Biochemist: The target is an NAD(P)H-dependent oxidoreductase from Thermoplasmata: MPGKVSNSDRMTRILFIIGSAREGSFNRQLSEIAKGFIGQWAEVDYLEPTSVPFINQDIEFPVPDEVKLARDKVDRADALWIFTPEYNHGIPGSVKNLMDWLSRPLDPDDPERKSTAKGKKVMLTGAGGGKKTVFCRTSLKEILEFIGMEVIDGEGRGFSLDRRAFSEGIWEPGPEVSEEIRQQAELLRNAVSQ

The starting antibody Fv, numbered sequentially along each chain, is: VH: EVQLVQSGAEVKKPGESLKISCKGSGYTYTYYYDGWVRQMPGKGLEWMGDIFPNSGKTYYSEKFKVQVTISADKSISTAYLQWSSLKASDTAMYYCARSDDNTVGAFEYWGQGTLVTVSS VL: DIVMTQTPLSLSVTPGQPASISCRSSQSVYHIEAGDVLHWYLQKPGQSPQLLIYEADDRYEGVPDRFSGSGSGTDFTLKISRVEAEDVGVYYCMQTVHIPDTFGQGTKVEIK

Backbone model:
Amino acid sequence: MPGKVSNSDRMTRILFIIGSAREGSFNRQLSEIAKGFIGQWAEVDYLEPTSVPFINQDIEFPVPDEVKLARDKVDRADALWIFTPEYNHGIPGSVKNLMDWLSRPLDPDDPERKSTAKGKKVMLTGAGGGKKTVFCRTSLKEILEFIGMEVIDGEGRGFSLDRRAFSEGIWEPGPEVSEEIRQQAELLRNAVSQ
Amino acid sequence: EVQLVQSGAEVKKPGESLKISCKGSGYTYTYYYDGWVRQMPGKGLEWMGDIFPNSGKTYYSEKFKVQVTISADKSISTAYLQWSSLKASDTAMYYCARSDDNTVGAFEYWGQGTLVTVSS
Amino acid sequence: DIVMTQTPLSLSVTPGQPASISCRSSQSVYHIEAGDVLHWYLQKPGQSPQLLIYEADDRYEGVPDRFSGSGSGTDFTLKISRVEAEDVGVYYCMQTVHIPDTFGQGTKVEIK
Repeated sequence: MPGKVSNSDRMTRILFIIGSAREGSFNRQLSEIAKGFIGQWAEVDYLEPTSVPFINQDIEFPVPDEVKLARDKVDRADALWIFTPEYNHGIPGSVKNLMDWLSRPLDPDDPERKSTAKGKKVMLTGAGGGKKTVFCRTSLKEILEFIGMEVIDGEGRGFSLDRRAFSEGIWEPGPEVSEEIRQQAELLRNAVSQ
Repeated sequence: EVQLVQSGAEVKKPGESLKISCKGSGYTYTYYYDGWVRQMPGKGLEWMGDIFPNSGKTYYSEKFKVQVTISADKSISTAYLQWSSLKASDTAMYYCARSDDNTVGAFEYWGQGTLVTVSS
Repeated sequence: DIVMTQTPLSLSVTPGQPASISCRSSQSVYHIEAGDVLHWYLQKPGQSPQLLIYEADDRYEGVPDRFSGSGSGTDFTLKISRVEAEDVGVYYCMQTVHIPDTFGQGTKVEIK
């Protein structure tokens, strides 16, 4: 008579969403550090923001296959972890577009307007310029809470890229980056264990 | 607090070798770039190169690449700028500087400078 | 190499009056993830340089709010809203997005 779910019953699933599509993404580097800390207790899956079409009410129903796949990944995840740059003081267009799809009611006739986003826990992390993605993370938190998600760890954590990241395309993070990500991993573990 | 302390002024003759130093303190030395900047008397600032002490990887302005060697000894948190054969035209002030992660490659911490005088 | 061109090269200012310094790069210093990787320094007489503005428009900690940076791509401006005696020295712009890093020639600011 199983009455409750625990980590010993199944592996926790964390869905990584990486806000830059380019090869050599600095935010993908952050995600690999995070994967190193959570891999002992979580299965990591990925959702690429560019996998869904640009949002358009004319194609919302029937749901595009790519959007259905994205929703299925989010439904299976115990939490999301978004690693995103800051483009022009804002959220990358692909990330915003994905969140817009996740906010849509699954059934146009549902009076409760249930969406895939409602109730999901999400962690935010970013690497960028000297503002440490603060404008992106602040705006994203506001949007994610508005569409019904629970943002963990305040506004998340941001990091500045080093002087050669922009010329070499490879970032060499300082030791504080790993420690901050480790702390976020612990907070995430606690949040999904409740 | 971050500090960069450079070795003292040098008076040398053409053809002599020289190694000047920059000791960093107040931070995790190996994870921050240490750069070298030349200022000839009465002139502006010129970037010479930098080093990432953790990997030992160096970057040079092409102008200086064959004239100087940049190195670091991470066991004592010290970067070096070295000439094998000084010229009179090497007479200048030499600054070391460290970039801050928060300033996207800007040099926010500077040493006091080392005046090198090379007289024939 | 990216050439950084400052204008004017010398500027005499009555105390309390504004000053403006232009910096132009021979190529864009913009990076989509970092913005404009263009920095401003002041070297006061007899001192090491000090950082004023990084990433085009971000004031470094402790720098008075009379200093501001603006611009994008290849055209940048440092403004001092009210020049004070302590602002005397040589101002340099610098880009750090393309190796080799390059400084402008400097702009000497003096008090009339």

Structural biologist: Every structure and binding effect we discuss is a computed prediction, and none is measured.

Biochemist: What happens in the first step, heavy-chain tyrosine 33 to lysine?

Structural biologist: Predicted affinity decreases sharply. In CDR-H1, Tyr33 lies against target Asp162, Arg163 and Arg164. With lysine, the complex has no reliable modelled arrangement, so contacts cannot tell us why.

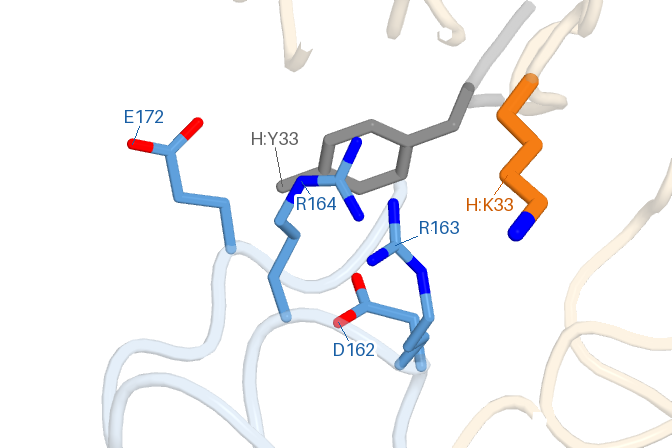
Heavy-chain tyrosine 33 (gray) to lysine (orange), with target Asp162, Arg163, Arg164 and Glu172 in blue. Here and below, any dashes link polar atoms that lie close in one sampled model; only those that persist from model to model count as bonds in the text.

Biochemist: And light-chain tyrosine 30 to phenylalanine?

Structural biologist: That is predicted to be damaging. This CDR-L1 tyrosine hydrogen-bonds to target Asn88. Phenylalanine keeps the ring but makes no lasting contact, which suggests that the hydroxyl matters.

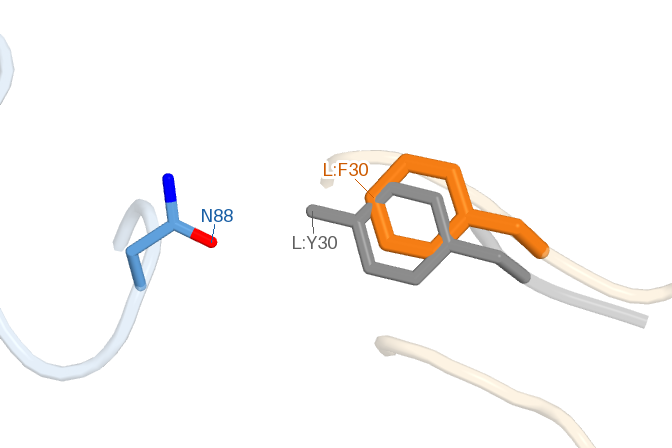
Light-chain tyrosine 30 to phenylalanine, beside target Asn88.

Biochemist: What about light-chain alanine 34 to valine?

Structural biologist: Predicted affinity increases, and this becomes the parent sequence for subsequent steps. Alanine, in CDR-L1, touches target Phe166, while valine also reaches target Gly129. Light-chain Val37 gains contact with that phenylalanine, though light-chain Ile99 leaves target Ser167. The extra methyl groups probably fill space beside the ring.

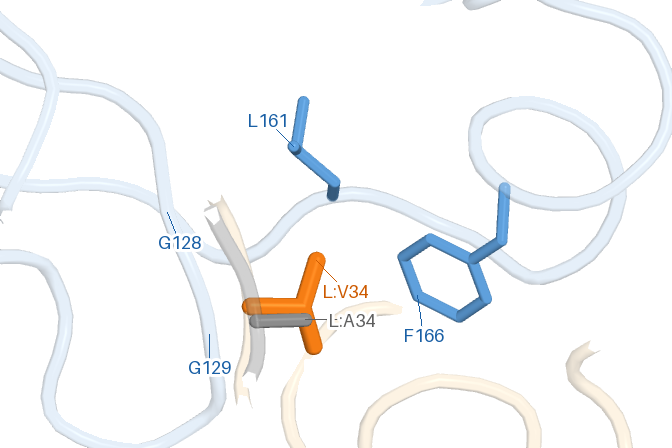
Light-chain alanine 34 to valine, with target Gly128, Gly129, Leu161 and Phe166.

Biochemist: How does light-chain aspartate 101 to glutamine fare?

Structural biologist: The replacement is predicted to be damaging. From CDR-L3, aspartate forms salt bridges with target Arg163 and Arg164, whereas neutral glutamine only grazes Arg163. Heavy-chain Asp50 also loses its bridge to target Arg164. The paired arginines appear to favor a negative charge here.

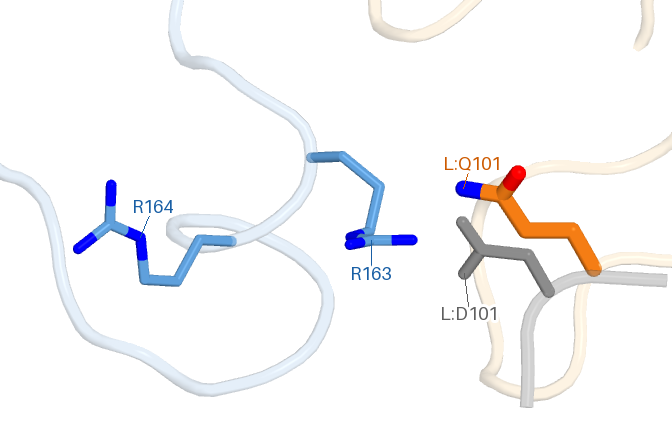
Light-chain aspartate 101 to glutamine, with target Arg163 and Arg164.

Biochemist: What does heavy-chain serine 55 to tyrosine do?

Structural biologist: It decreases predicted affinity. The CDR-H2 serine hydrogen-bonds to target Glu172; tyrosine rests against that residue and bonds to its backbone. However, heavy-chain Tyr33 loses its packing against target Asp162 and Arg164, and heavy-chain Asp50 loses its bridge to the latter. Accommodating the ring may disturb these neighbors.

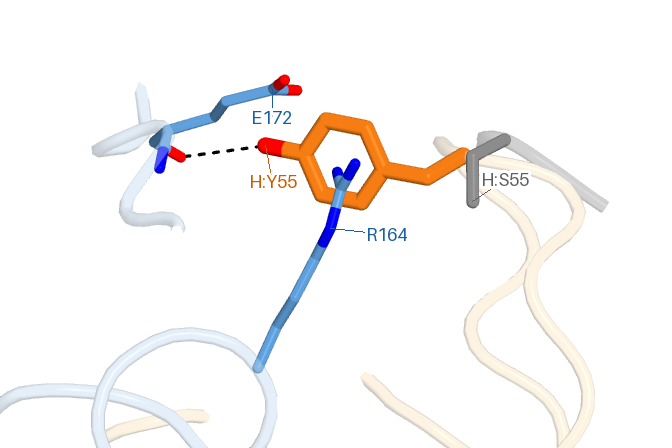
Heavy-chain serine 55 to tyrosine, with target Arg164 and Glu172 and the old binder overlaid on the new pose.

Biochemist: And light-chain glutamate 55 to glycine?

Structural biologist: It is predicted to be tolerated, with essentially no change, so the parent sequence stays. The CDR-L2 glutamate touches target Gly129 and hydrogen-bonds to the backbone of target Gly130. Glycine keeps no consistent contact, so those interactions seem to offer little net benefit.

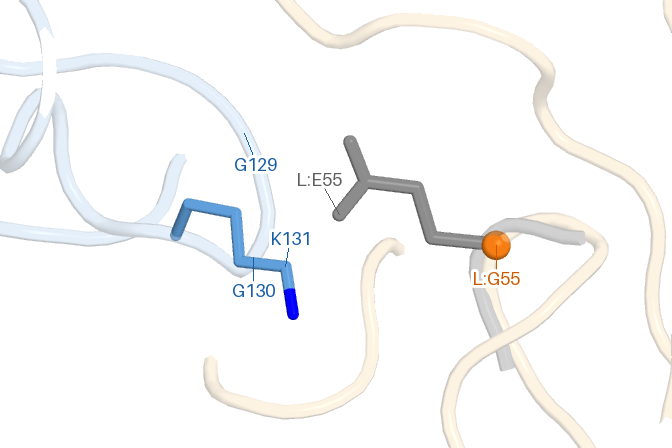
Light-chain glutamate 55 to glycine, with target Gly129, Gly130 and Lys131.

Biochemist: What follows from heavy-chain phenylalanine 52 to asparagine?

Structural biologist: A decrease in predicted affinity. The CDR-H2 ring lies against target Glu172, which the smaller asparagine hardly reaches, and heavy-chain Tyr31 loses contact with target Gly174. Even a charged residue offers carbon atoms for packing, and the broad ring probably covers them better.

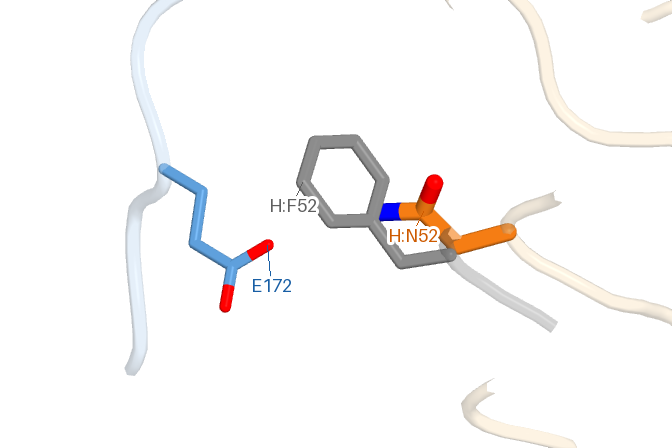
Heavy-chain phenylalanine 52 to asparagine, beside target Glu172.

Biochemist: How about heavy-chain tyrosine 33 to arginine?

Structural biologist: Predicted affinity is about unchanged, and the parent sequence keeps tyrosine. Of the ring's partners, arginine retains only target Arg163, despite their like charges. Target Arg164 loses its bridge to heavy-chain Asp50 but gains contacts with heavy-chain Phe52, Lys57 and Tyr59, which may compensate. Positive charge alone therefore cannot explain the lysine result.

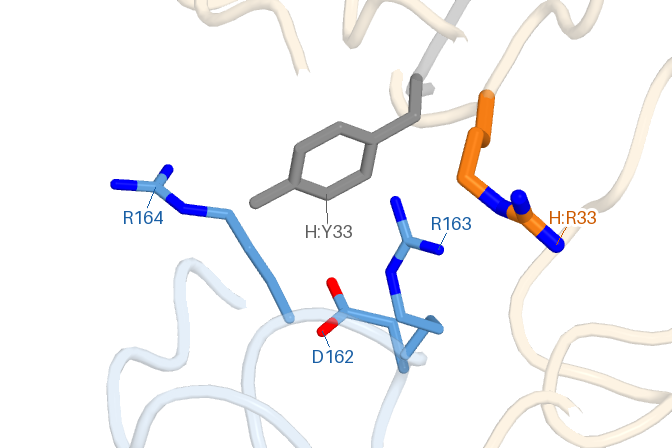
Heavy-chain tyrosine 33 to arginine, with target Asp162, Arg163 and Arg164.

Biochemist: And light-chain glutamate 55 to methionine?

Structural biologist: This is predicted to be severely damaging. Methionine merely brushes target Gly130, without the backbone hydrogen bond. Elsewhere, heavy-chain Ser99 loses target Arg163, and heavy-chain Tyr31 loses target Gly174. Since glycine is tolerated, the missing bond is an insufficient explanation; a long nonpolar side chain may unsettle the wider fit.

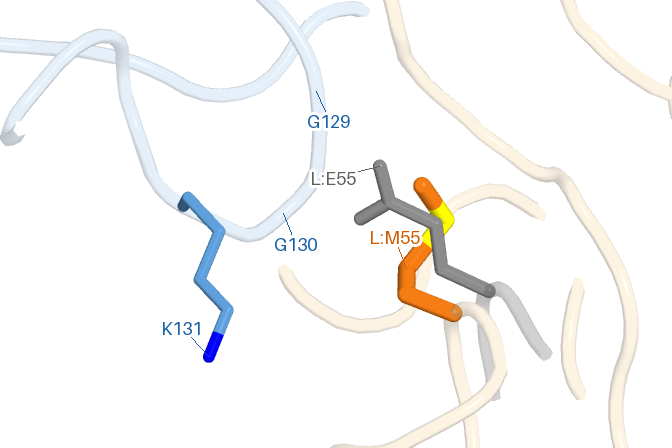
Light-chain glutamate 55 to methionine, with target Gly129, Gly130 and Lys131.

Biochemist: What happens with light-chain threonine 96 to valine?

Structural biologist: It is predicted to be advantageous, and joins light-chain Val34 in the parent sequence. Threonine, in CDR-L3, only skims target Arg163 and Phe166, while valine settles against both. Heavy-chain Tyr31 gains target Pro173, although heavy-chain Asn102 loses a hydrogen bond to target Lys132. Exchanging a hydroxyl for a methyl preserves the shape and plausibly suits the aromatic neighbor better.

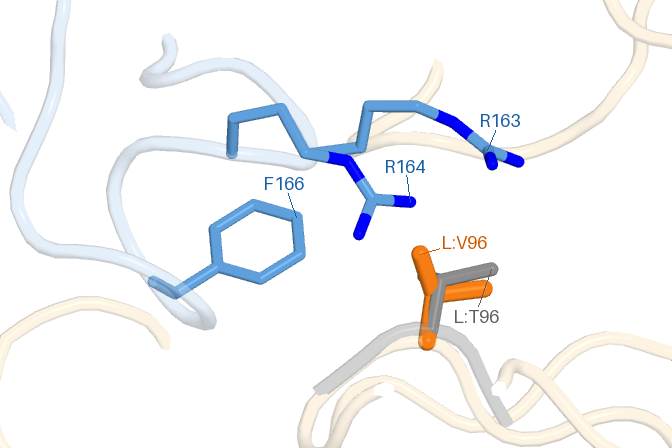
Light-chain threonine 96 to valine, with target Arg163, Arg164 and Phe166.

Biochemist: What about heavy-chain glycine 105 to phenylalanine?

Structural biologist: Predicted affinity decreases greatly. This CDR-H3 glycine makes a backbone hydrogen bond to target Arg163. Phenylalanine contacts target Asp162, Arg163 and Phe166, but the bond disappears and heavy-chain Tyr31 loses target Pro173, Gly174 and Pro175. Despite some gains elsewhere, the bulk seems to push part of the interface apart.

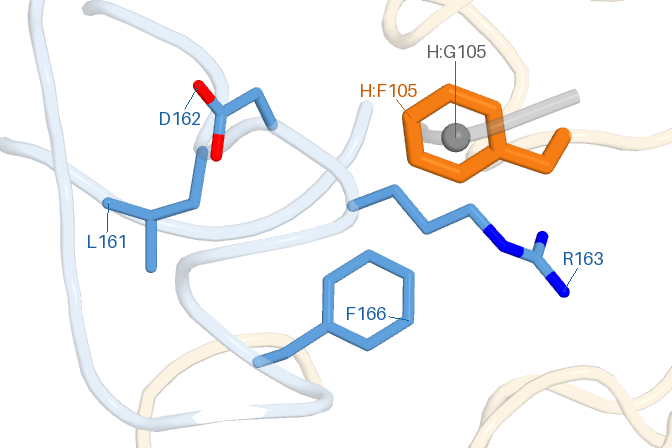
Heavy-chain glycine 105 to phenylalanine, with target Leu161, Asp162, Arg163 and Phe166.

Biochemist: How does light-chain isoleucine 32 to aspartate compare?

Structural biologist: Against the parent sequence, it is predicted to be damaging. This CDR-L1 position trades packing against target Tyr87 for a salt bridge with target Arg22. The hydrogen bonds from light-chain Tyr30 to target Asn88 and heavy-chain Ser55 to target Glu172 also go. The new charge pair apparently cannot repay those losses.

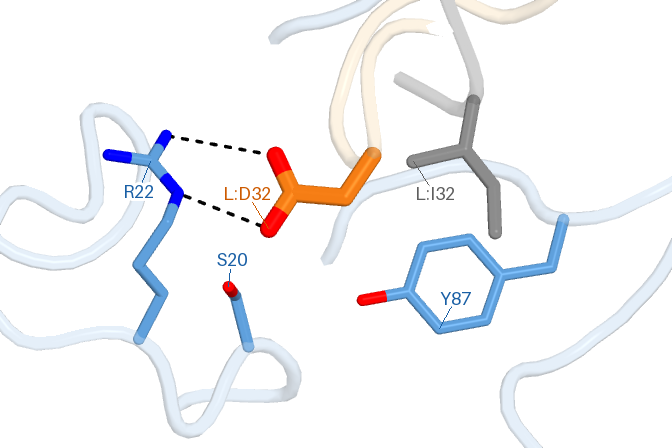
Light-chain isoleucine 32 to aspartate, with target Ser20, Arg22 and Tyr87.

Biochemist: And light-chain glutamate 33 to lysine?

Structural biologist: There is a large decrease in predicted affinity. The CDR-L1 glutamate forms a salt bridge with target Arg22 and a backbone-to-backbone hydrogen bond with target Gly129. The lysine variant cannot be placed with confidence, so repulsion from the arginine is only a plausible contributor.

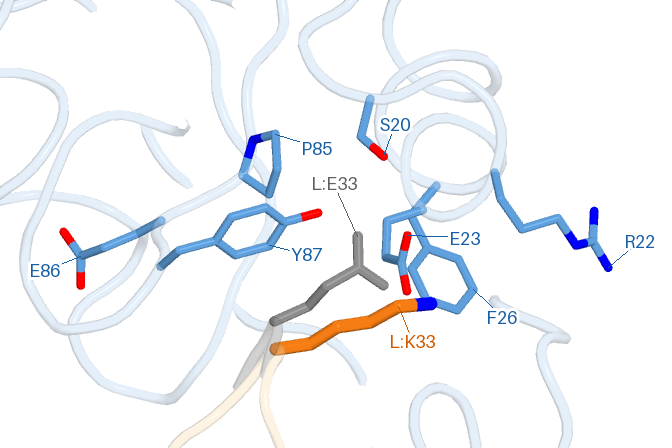
Light-chain glutamate 33 to lysine, with target residues including Arg22, Phe26 and Tyr87.

Biochemist: What does heavy-chain tyrosine 33 to methionine do?

Structural biologist: Predicted affinity decreases. Methionine keeps target Arg163 but loses Asp162 and Arg164, and heavy-chain Gly105 no longer hydrogen-bonds to target Arg163. Tyrosine's broad coverage probably helps, though the contacts do not fully explain why arginine can stand in when methionine and lysine cannot.

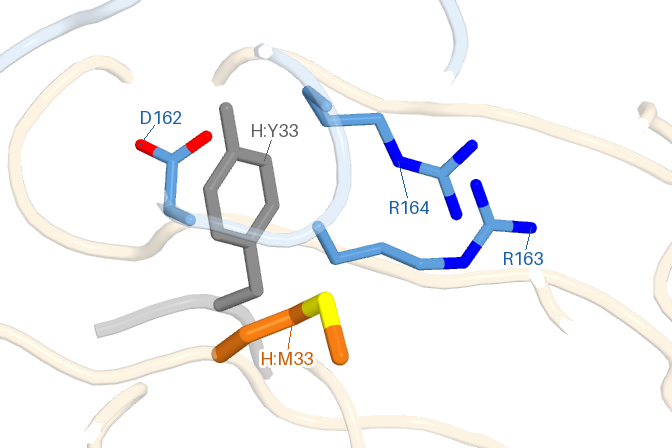
Heavy-chain tyrosine 33 to methionine, with target Asp162, Arg163 and Arg164.

Biochemist: How about heavy-chain aspartate 50 to tryptophan?

Structural biologist: That step is predicted to be damaging. The CDR-H2 aspartate forms salt bridges with target Arg163 and Arg164. Tryptophan simply leans on the former, which loses contact with heavy-chain Phe107. Both the lost charge and the added bulk may contribute.

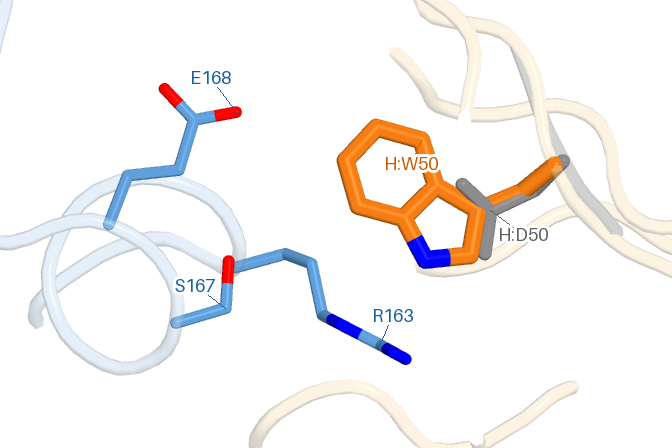
Heavy-chain aspartate 50 to tryptophan, with target Arg163, Ser167 and Glu168 and the old binder overlaid on the new pose.

Biochemist: And light-chain glutamate 33 to tryptophan?

Structural biologist: Predicted affinity decreases steeply. Tryptophan lies against target Arg22, Phe26 and Phe166, but gives up the salt bridge and backbone hydrogen bond. Target Arg164 also loses its packing with heavy-chain Tyr33 and its bridge to heavy-chain Asp50. Together with lysine, this suggests that the site favors an acidic side chain.

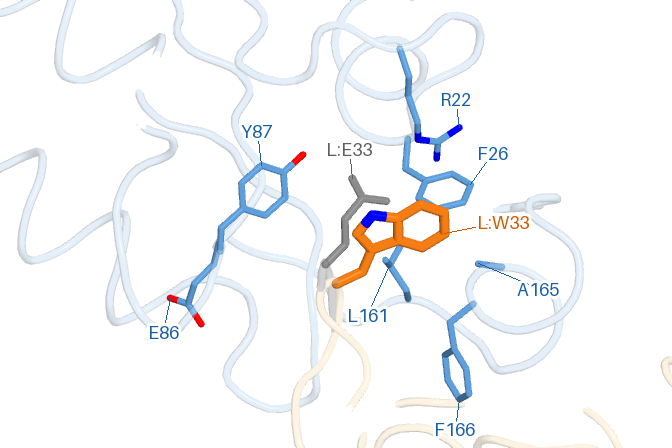
Light-chain glutamate 33 to tryptophan, with target residues including Arg22, Phe26 and Phe166.

Biochemist: Which design is best overall?

Structural biologist: The one combining light-chain alanine 34 to valine and threonine 96 to valine. Its predicted affinity increases greatly over the start, with moderate confidence in the modelled interface. Its sequence is: VH: EVQLVQSGAEVKKPGESLKISCKGSGYTYTYYYDGWVRQMPGKGLEWMGDIFPNSGKTYYSEKFKVQVTISADKSISTAYLQWSSLKASDTAMYYCARSDDNTVGAFEYWGQGTLVTVSS VL: DIVMTQTPLSLSVTPGQPASISCRSSQSVYHIEVGDVLHWYLQKPGQSPQLLIYEADDRYEGVPDRFSGSGSGTDFTLKISRVEAEDVGVYYCMQVVHIPDTFGQGTKVEIK

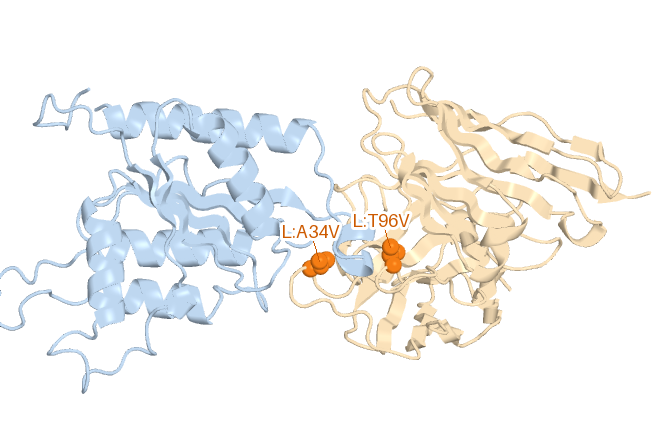
The whole final complex, with the target pale blue, the binder pale orange and side chains that differ from the start as orange spheres.

Biochemist: So what does this target want from a binder?

Structural biologist: The predictions favor acids facing its arginines: heavy-chain Asp50 and light-chain Asp101 at target Arg163 and Arg164, and light-chain Glu33 at target Arg22. Around target Phe166, they favor compact nonpolar side chains, with valine at light-chain positions 34 and 96.

They also support keeping the rings of heavy-chain Tyr33 and Phe52, the hydroxyl of light-chain Tyr30, and nonpolar light-chain Ile32 against target Tyr87. They argue against bulky rings at heavy-chain Ser55 and Gly105, and against methionine at light-chain position 55, where glutamate or glycine serves. Added packing is predicted to help when it is modest and leaves the salt bridges to the target's arginines intact.